Engineer: We start with a 93-residue minibinder against a head-tail joining protein from Halomonas. How does it sit?

Target: MSFSDLSDRLDEAVMEHLADTQSGTYTPATGDPVTLPVIVERDVERTVGGYQGTVVERRTELSVLLADLPDAKRGETITVGSDTWVLETPLANDGRWITWKVKPERP

Starting binder: SLWELLKDMAEAAGFSDFDIEEQKRLLKENPSEFLKNVFAILSKVIKNMSPPRRRRVLRFFRFAIKKLAKEELKSENAVKIVDERFEEFEKEQ

Folding the sequences together gives this model.
Amino acid sequence: MSFSDLSDRLDEAVMEHLADTQSGTYTPATGDPVTLPVIVERDVERTVGGYQGTVVERRTELSVLLADLPDAKRGETITVGSDTWVLETPLANDGRWITWKVKPERP
Amino acid sequence: SLWELLKDMAEAAGFSDFDIEEQKRLLKENPSEFLKNVFAILSKVIKNMSPPRRRRVLRFFRFAIKKLAKEELKSENAVKIVDERFEEFEKEQ
């Protein structure tokens, strides 16, 4: 079995299990909206490295499969239920999943 | 099933002799040794994952293995052992 086939099975199993996996709607600047699975982790505390050493940041993270959304840009939005999230900063990308730091469109 | 997923993971990680029935027996007879096998497999499978993806995969397996242990052994002690071993493994990652 290839790692690609295994990765598909792992991601499917994880997404089906995690309660925070939801359907989201990405709204591009041009073109039609796209519906995709989205994982949102609200108000998590992360230890991040900086020039002056480590800091603790409280943020909301939004993860999607790159295959579902290869071209998303800072400033674009993904709506999940009643929440609309603005893409701020890419945090991680392992070639299969990308995770964005996001903020609510309206505080 | 979780067993079939573990077998496929083992094969992808280079462990050619994962036998589901043998591992079911091992879970019942020596849960600590079963968990060592699970962690050896996970360590190789998650190696190149980004931290957010790795956390999600580990959270899934922690839950799934706890559920499996609870169902197969009908023991809250087995669930506690699984939790403690996952805490140790997660610290090392």

Analyst: Every structure and outcome here is computed, with no experiment behind it. The binder's first helix lies against the target's Met1, Leu6, Arg9 and Leu10. Its fourth helix runs from the target's Ala92, Trp97 and Thr99 across to Val14, His17 and Leu18, and the loop just before it reaches the target's Asp94. This design is the first parent, the one to beat.

Engineer: Take Glu4→Asp, Leu5→Ile and Phe61→Tyr. Glu4 grazes the target's Arg9, Leu5 rests on Arg9 and Leu10, and Phe61 on Leu10. Is this variant predicted to bind more strongly?

Analyst: No, more weakly. Asp4 still grazes Arg9, but Ile5 and Tyr61 make only glancing contacts. Looser cover over the target's Leu10 may contribute, although the binder's Met9 now reaches it.

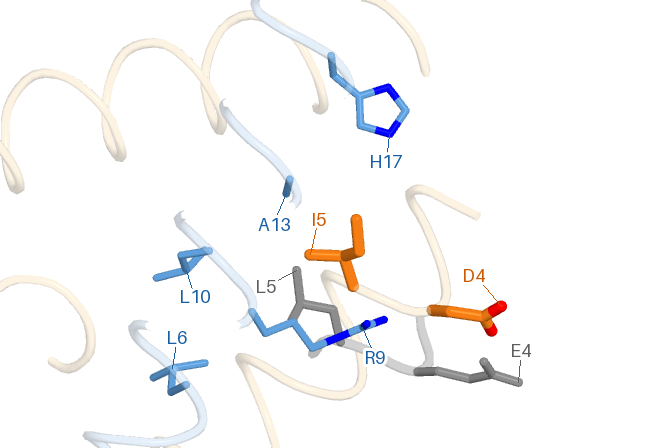
Leu5→Ile and Glu4→Asp near the target's Arg9 and Leu10, with old side chains gray, new ones orange and target residues blue. Only one of the repeated predictions is pictured each time, with dashes for its possible hydrogen bonds; the text goes by what most predictions agree on, which may be fewer bonds.

Engineer: Ala12→Gly, Arg53→Glu and Phe63→Leu. Ala12 brushes the target's Phe3 and Leu6, Arg53 forms salt bridges with Asp11 and Asp94, and Phe63 leans on His17. True or false: predicted binding weakens.

Analyst: True, and greatly. The binder has no reliable placement. Glu53 would face acidic partners and glycine can destabilize a helix, but the edits can't be separated.

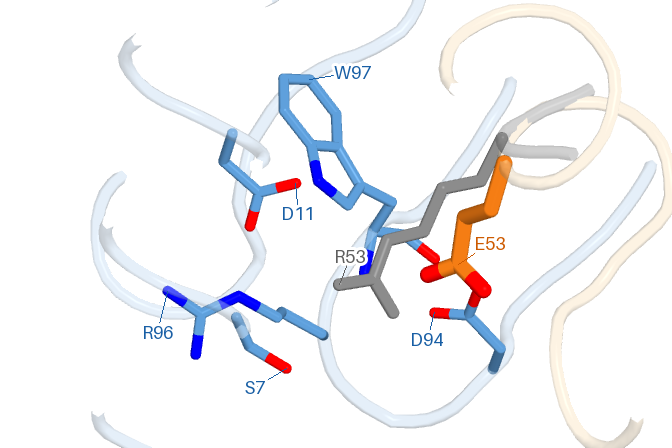
Arg53→Glu near the target's Asp11 and Asp94, with the variant laid onto the parent's pose.

Engineer: Now Ala12→Thr and Phe63→His, at those same sites, with Ser50→Glu. Ser50 hydrogen-bonds to the target's Asp94. Do the predictions favour this or disfavour it?

Analyst: They strongly disfavour it. Thr12 meets the target's Phe3 and Leu6, and His63 stays on His17, but Glu50 finds no lasting partner and several fourth-helix contacts go. An acid beside Asp94 is a plausible liability.

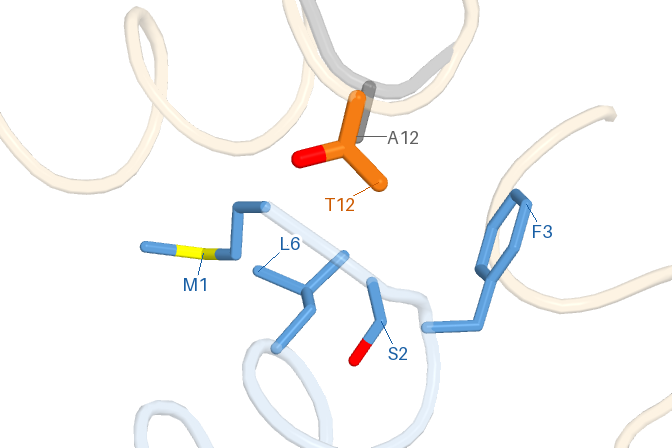
Ala12→Thr near the target's Phe3 and Leu6, with the old binder laid onto the new pose.

Engineer: Ser50→Asn alters that Asp94 partner again, alongside Phe60→Trp. Phe60 sits against the target's Ala13, Val14 and His17. Would swapping the parent for this variant improve our predicted hit?

Analyst: No, it's a large setback, and the pose becomes uncertain. Tryptophan may be too bulky for that site, or asparagine may fit the loop poorly.

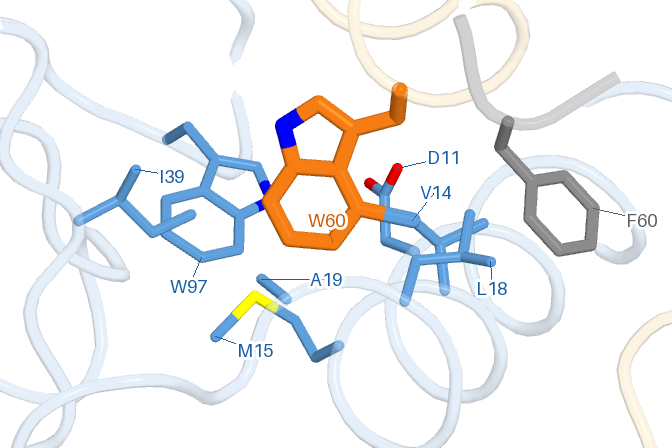
Phe60→Trp with the target's Val14, Leu18 and Trp97.

Engineer: Ala12→Glu and Arg56→Leu. Ala12 has only its light contact, while Arg56 lies against the target's Leu18, Ile39 and Trp97 and hydrogen-bonds to Ser63. Is stronger binding predicted?

Analyst: Yes, and this becomes the parent. Glu12 settles against the target's Phe3 and Leu6. Leu56 loses the hydrogen bond but keeps all those hydrophobic neighbours. Leucine plausibly spares the cost of burying a charge, and the longer residue at 12 adds contact, but neither edit can take the credit alone.

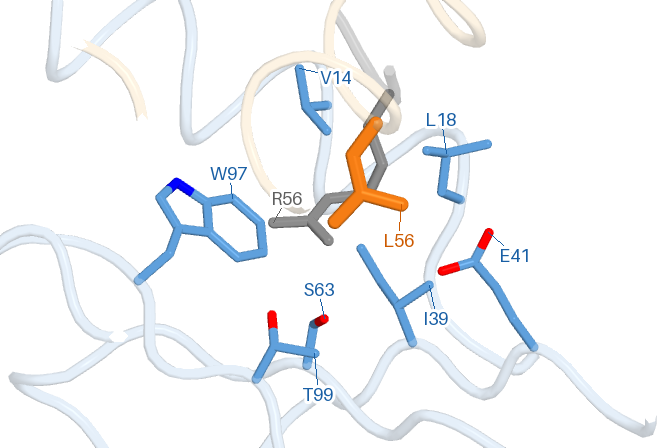
Arg56→Leu among the target's Leu18, Ile39, Ser63 and Trp97.

Engineer: Met49→Lys changes a loop residue that just skims the target's Leu10 and Asp94. True or false: this makes a weaker binder in the model.

Analyst: True. Lys49 skims Ser7 and Leu10 and forms no salt bridge. The binder's Asp8 leaves the target's Met1, and Ser50 loses its backbone hydrogen bond to Asp94. An unpaired charge near hydrophobic Leu10 may be unwelcome.

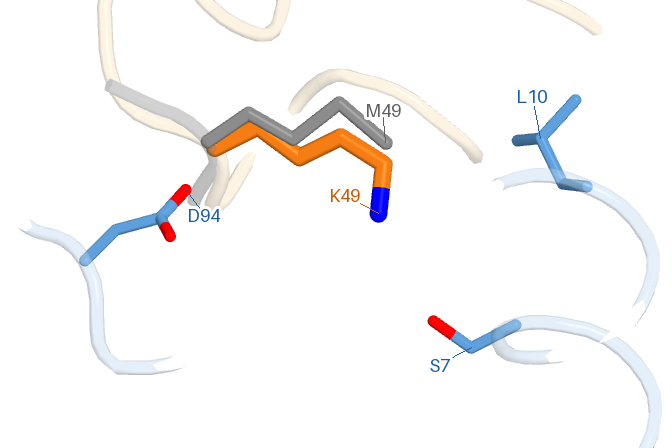
Met49→Lys near the target's Ser7, Leu10 and Asp94.

Engineer: Glu12→Asp shortens the residue on the target's Phe3 and Leu6, and Phe63→Met replaces the ring on His17. Favoured or disfavoured in the predictions?

Analyst: Neither, it seems, so the parent stays. Asp12 keeps only Leu6, and Met63 still covers His17. The binder's Ser50 stops hydrogen-bonding to Asp94 without an evident net cost.

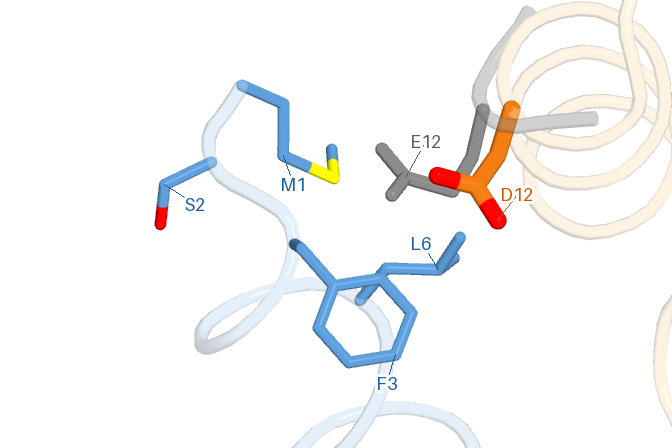
Edit Glu12→Asp beside the target's Phe3 and Leu6.

Engineer: Met49→Leu, Ser50→Phe and Phe63→Leu. Met49 is close to the target's Leu10, Ser50 bonds to Asp94, and Phe63 covers His17. Would this swap be a predicted improvement?

Analyst: No, a setback. Leu49 drifts out of contact, Phe50 lies against Asp94 without hydrogen bonds, and Leu63 trades His17 for a faint touch on Leu18. Any of these could contribute.

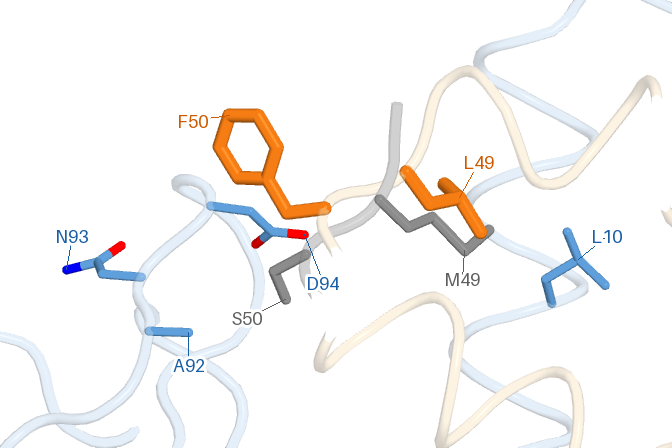
Ser50→Phe and Met49→Leu near the target's Leu10 and Asp94.

Engineer: Arg55→Lys, alone. Arg55 pairs with the target's Glu61 and lies along Arg46 despite their like charges. Is the variant expected to bind more strongly?

Analyst: No, it appears weaker. Lys55 bridges both Glu41 and Glu61, but stays near Arg46 without nestling against it. Meanwhile the binder's Ser50 and Arg53 loosen their hold around Asp94. The cause is unclear, but an added salt bridge doesn't guarantee a predicted gain.

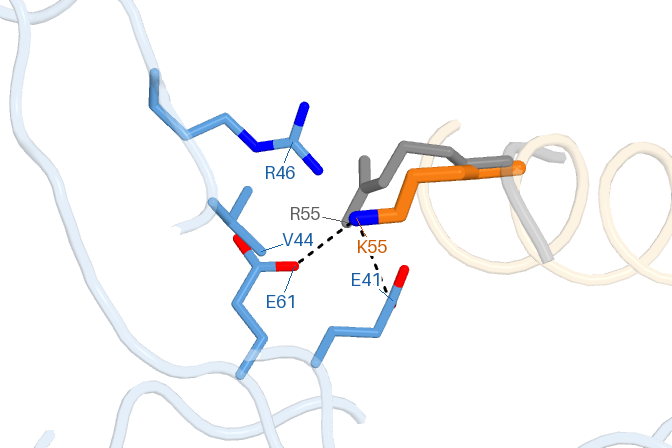
Arg55→Lys among the target's Glu41, Arg46 and Glu61.

Engineer: Phe60→Asn replaces the ring against the target's Ala13, Val14 and His17. True or false: modelled binding drops.

Analyst: True, sharply, and no dependable pose remains. This edit stands alone, so the loss belongs to position 60. A small polar amide probably can't cover the largely hydrophobic patch that phenylalanine fits.

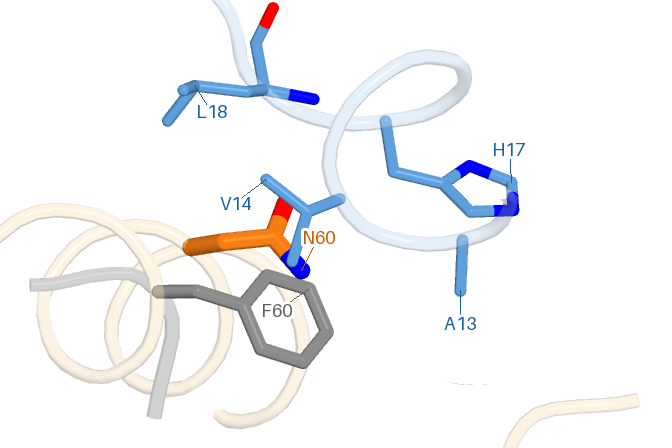
Phe60→Asn beside the target's Ala13, Val14, His17 and Leu18.

Engineer: Glu12→Ile puts a hydrophobic side chain where glutamate meets the target's Phe3 and Leu6. Does that favour predicted binding or disfavour it?

Analyst: Neither, apparently, and Glu12 stays. Ile12 keeps both contacts and adds Ser2. That suggests this site can use a side chain's carbon atoms without needing the charge.

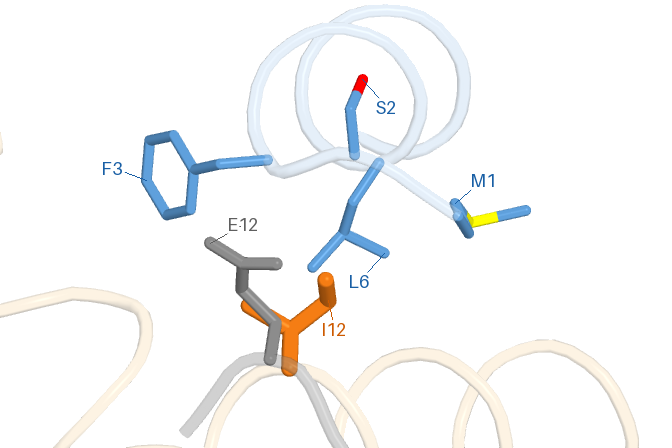
Glu12→Ile near the target's Ser2, Phe3 and Leu6.

Engineer: Leu5→Tyr, Asp8→Ser and Arg53→Glu. Leu5 now only brushes the target's Leu6 and Arg9, Asp8 touches Met1 and pairs with Arg9, and Arg53 bridges Asp11 and Asp94. Would this improve our hit in the model?

Analyst: No, it's a major setback, with no trustworthy pose. The edits remove salt-bridge partners on both binding helices. Both variants carrying Glu53 lose their placement, which points to repulsion from the target's aspartates, though neither isolates it.

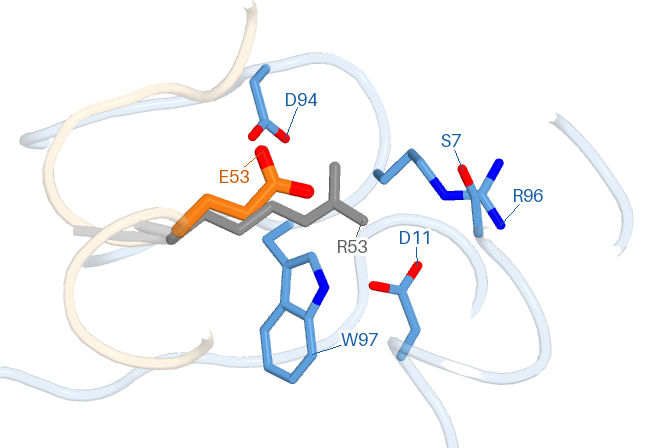
Arg53→Glu by the target's Asp11, Asp94 and Arg96, with the variant overlaid on the parent's pose.

Engineer: Pro52→Gln, at the start of the fourth helix, where proline rests on the target's Ala92 and Thr99. Is it predicted to bind more strongly?

Analyst: Yes, and it becomes the parent. Gln52 keeps both contacts, reaches Trp97 and hydrogen-bonds to Thr99. Its reach and its amide probably suit these strands. The gain comes even though the binder's Arg53 salt bridge and Ser50 backbone bond to Asp94 are lost, so those look dispensable.

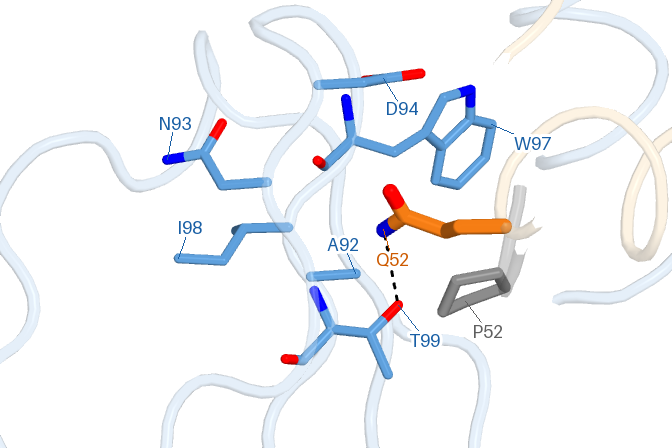
Pro52→Gln against the target's Ala92, Trp97 and Thr99.

Engineer: Leu5→Val, Arg55→Glu and Arg59→Asn. Leu5 lightly touches the target's first helix. Arg55 bridges Glu41 and Glu61, while Arg59 bridges Glu41 and lies on Leu18. True or false: predicted binding weakens.

Analyst: True. Val5 meets Ala13, and Glu55 pairs with Arg46 but sits near the like-charged Glu41. Asn59 hardly reaches Leu18 or Glu41. Removing both arginines from this acidic patch plausibly costs more than the new pair returns.

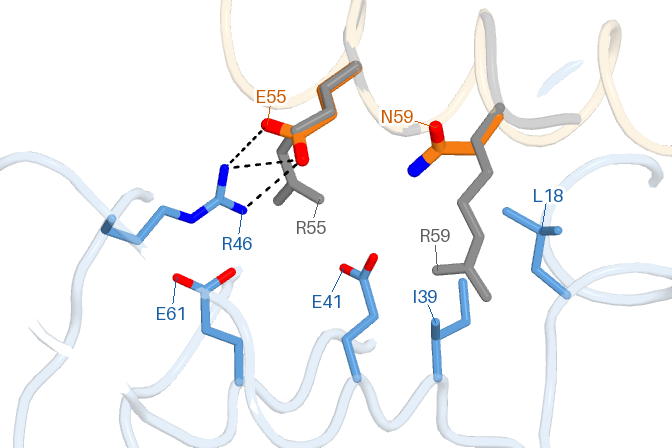
Arg55→Glu and Arg59→Asn near the target's Leu18, Glu41, Arg46 and Glu61.

Engineer: Val45→Met, Phe63→Glu and Ala64→Thr. Val45 grazes the target's Leu10, Phe63 by now only grazes His17, and Ala64 has no consistent contact. Do the predictions favour or disfavour these edits?

Analyst: They favour them, and all three carry forward into the new parent. Glu63 hydrogen-bonds to the target's His17, Thr64 presses against the same ring, and Met45 brushes Phe3 and Leu6. Histidine offers both a polar partner and a flat surface, which may explain the gain, though the individual shares are unknown.

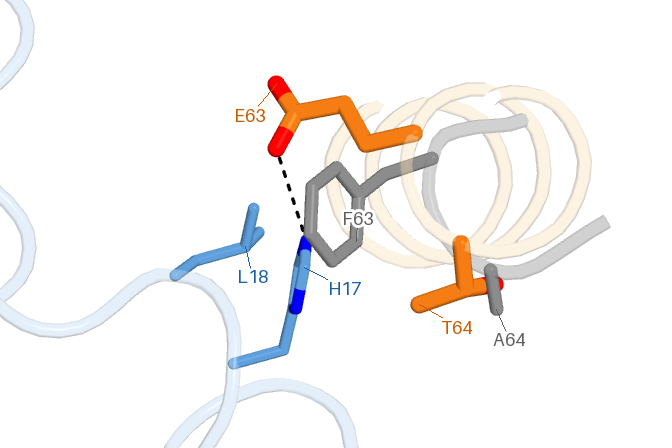
Phe63→Glu and Ala64→Thr beside the target's His17 and Leu18.

Engineer: Leu5→Phe, Asp8→Glu and Met45→Phe. Leu5 rests on the target's Leu10, Asp8 engages Met1 and Arg9, and Met45 is just within reach of Phe3 and Leu6. Would swapping this in improve the predicted hit?

Analyst: No, it's a large setback. Phe5 spreads over Leu6, Arg9 and Leu10, and Phe45 meets Phe3 and Leu6. Glu8 keeps Arg9 but loses Met1, and the binder's Thr64 leaves His17. Crowding is possible, but the contacts don't explain so large a drop.

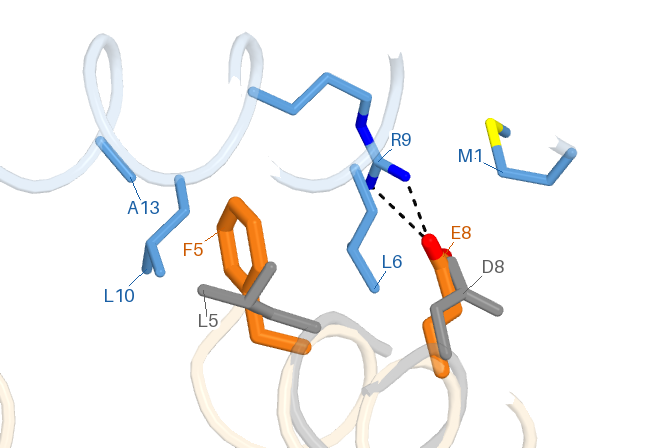
Leu5→Phe and Asp8→Glu near the target's Met1, Leu6, Arg9 and Leu10.

Engineer: Arg55→Tyr and Phe61→Trp. Arg55 bridges the target's Glu41 and Glu61 and lies along Arg46, and Phe61 sits on Leu10. Is stronger binding predicted?

Analyst: No, it appears comparable, so the parent stays. Tyr55 rests against Glu41 and hydrogen-bonds to it, while Trp61 only skims Leu10. Losing the salt bridges may be offset by relieving repulsion from Arg46, so position 55 may not need a positive charge.

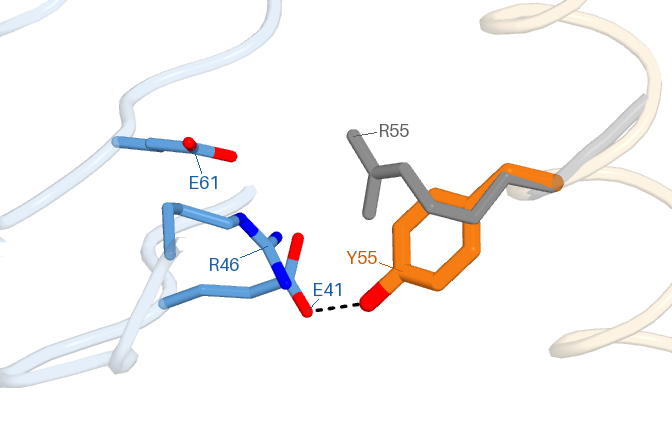
Arg55→Tyr near the target's Glu41, Arg46 and Glu61.

Engineer: Which design comes out best, and what does this target want?

Analyst: The one carrying Ala12→Glu, Val45→Met, Pro52→Gln, Arg56→Leu, Phe63→Glu and Ala64→Thr. It is predicted to bind far better than the start, with a confidently modelled interface.

Final binder: SLWELLKDMAEEAGFSDFDIEEQKRLLKENPSEFLKNVFAILSKMIKNMSPQRRRLVLRFFRETIKKLAKEELKSENAVKIVDERFEEFEKEQ

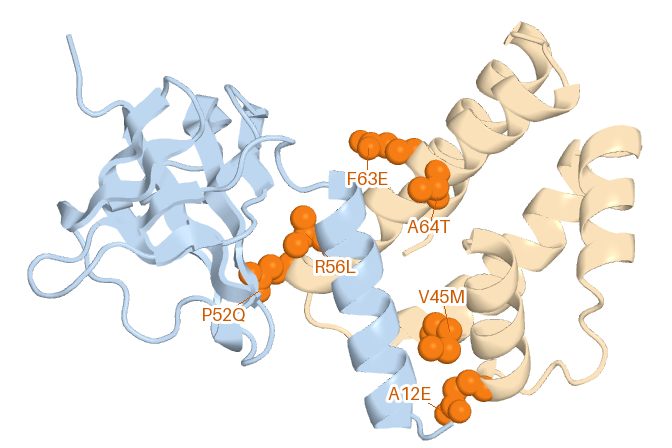
The whole final complex, with the target pale blue, the binder pale orange and side chains that differ from the start as orange spheres.

Analyst: The predictions favour a hydrophobic centre on the binder's fourth helix: Phe60 on the target's Ala13, Val14 and His17, Leu56 on Leu18 and Trp97, and Val57 and Phe61 on Leu10.

Around it, they favour matched polar partners. The binder's Gln52 hydrogen-bonds to the target's Thr99 and the Trp97 backbone, and small Ser50 bonds to Asp94. Binder residues Asp8, Arg53 and Arg59 pair with the target's Arg9, Asp11 and Glu41 respectively, while Glu63 and Thr64 flank His17. Binder position 12 tolerates glutamate or isoleucine, and position 55 suits arginine or perhaps tyrosine.

The clearest things to avoid are asparagine at 60 and lysine at 49 or 55. From combined edits, and so less certainly, the predictions also discourage acids at 50 or 53, tryptophan at 60, and bulky rings at 5 and 45.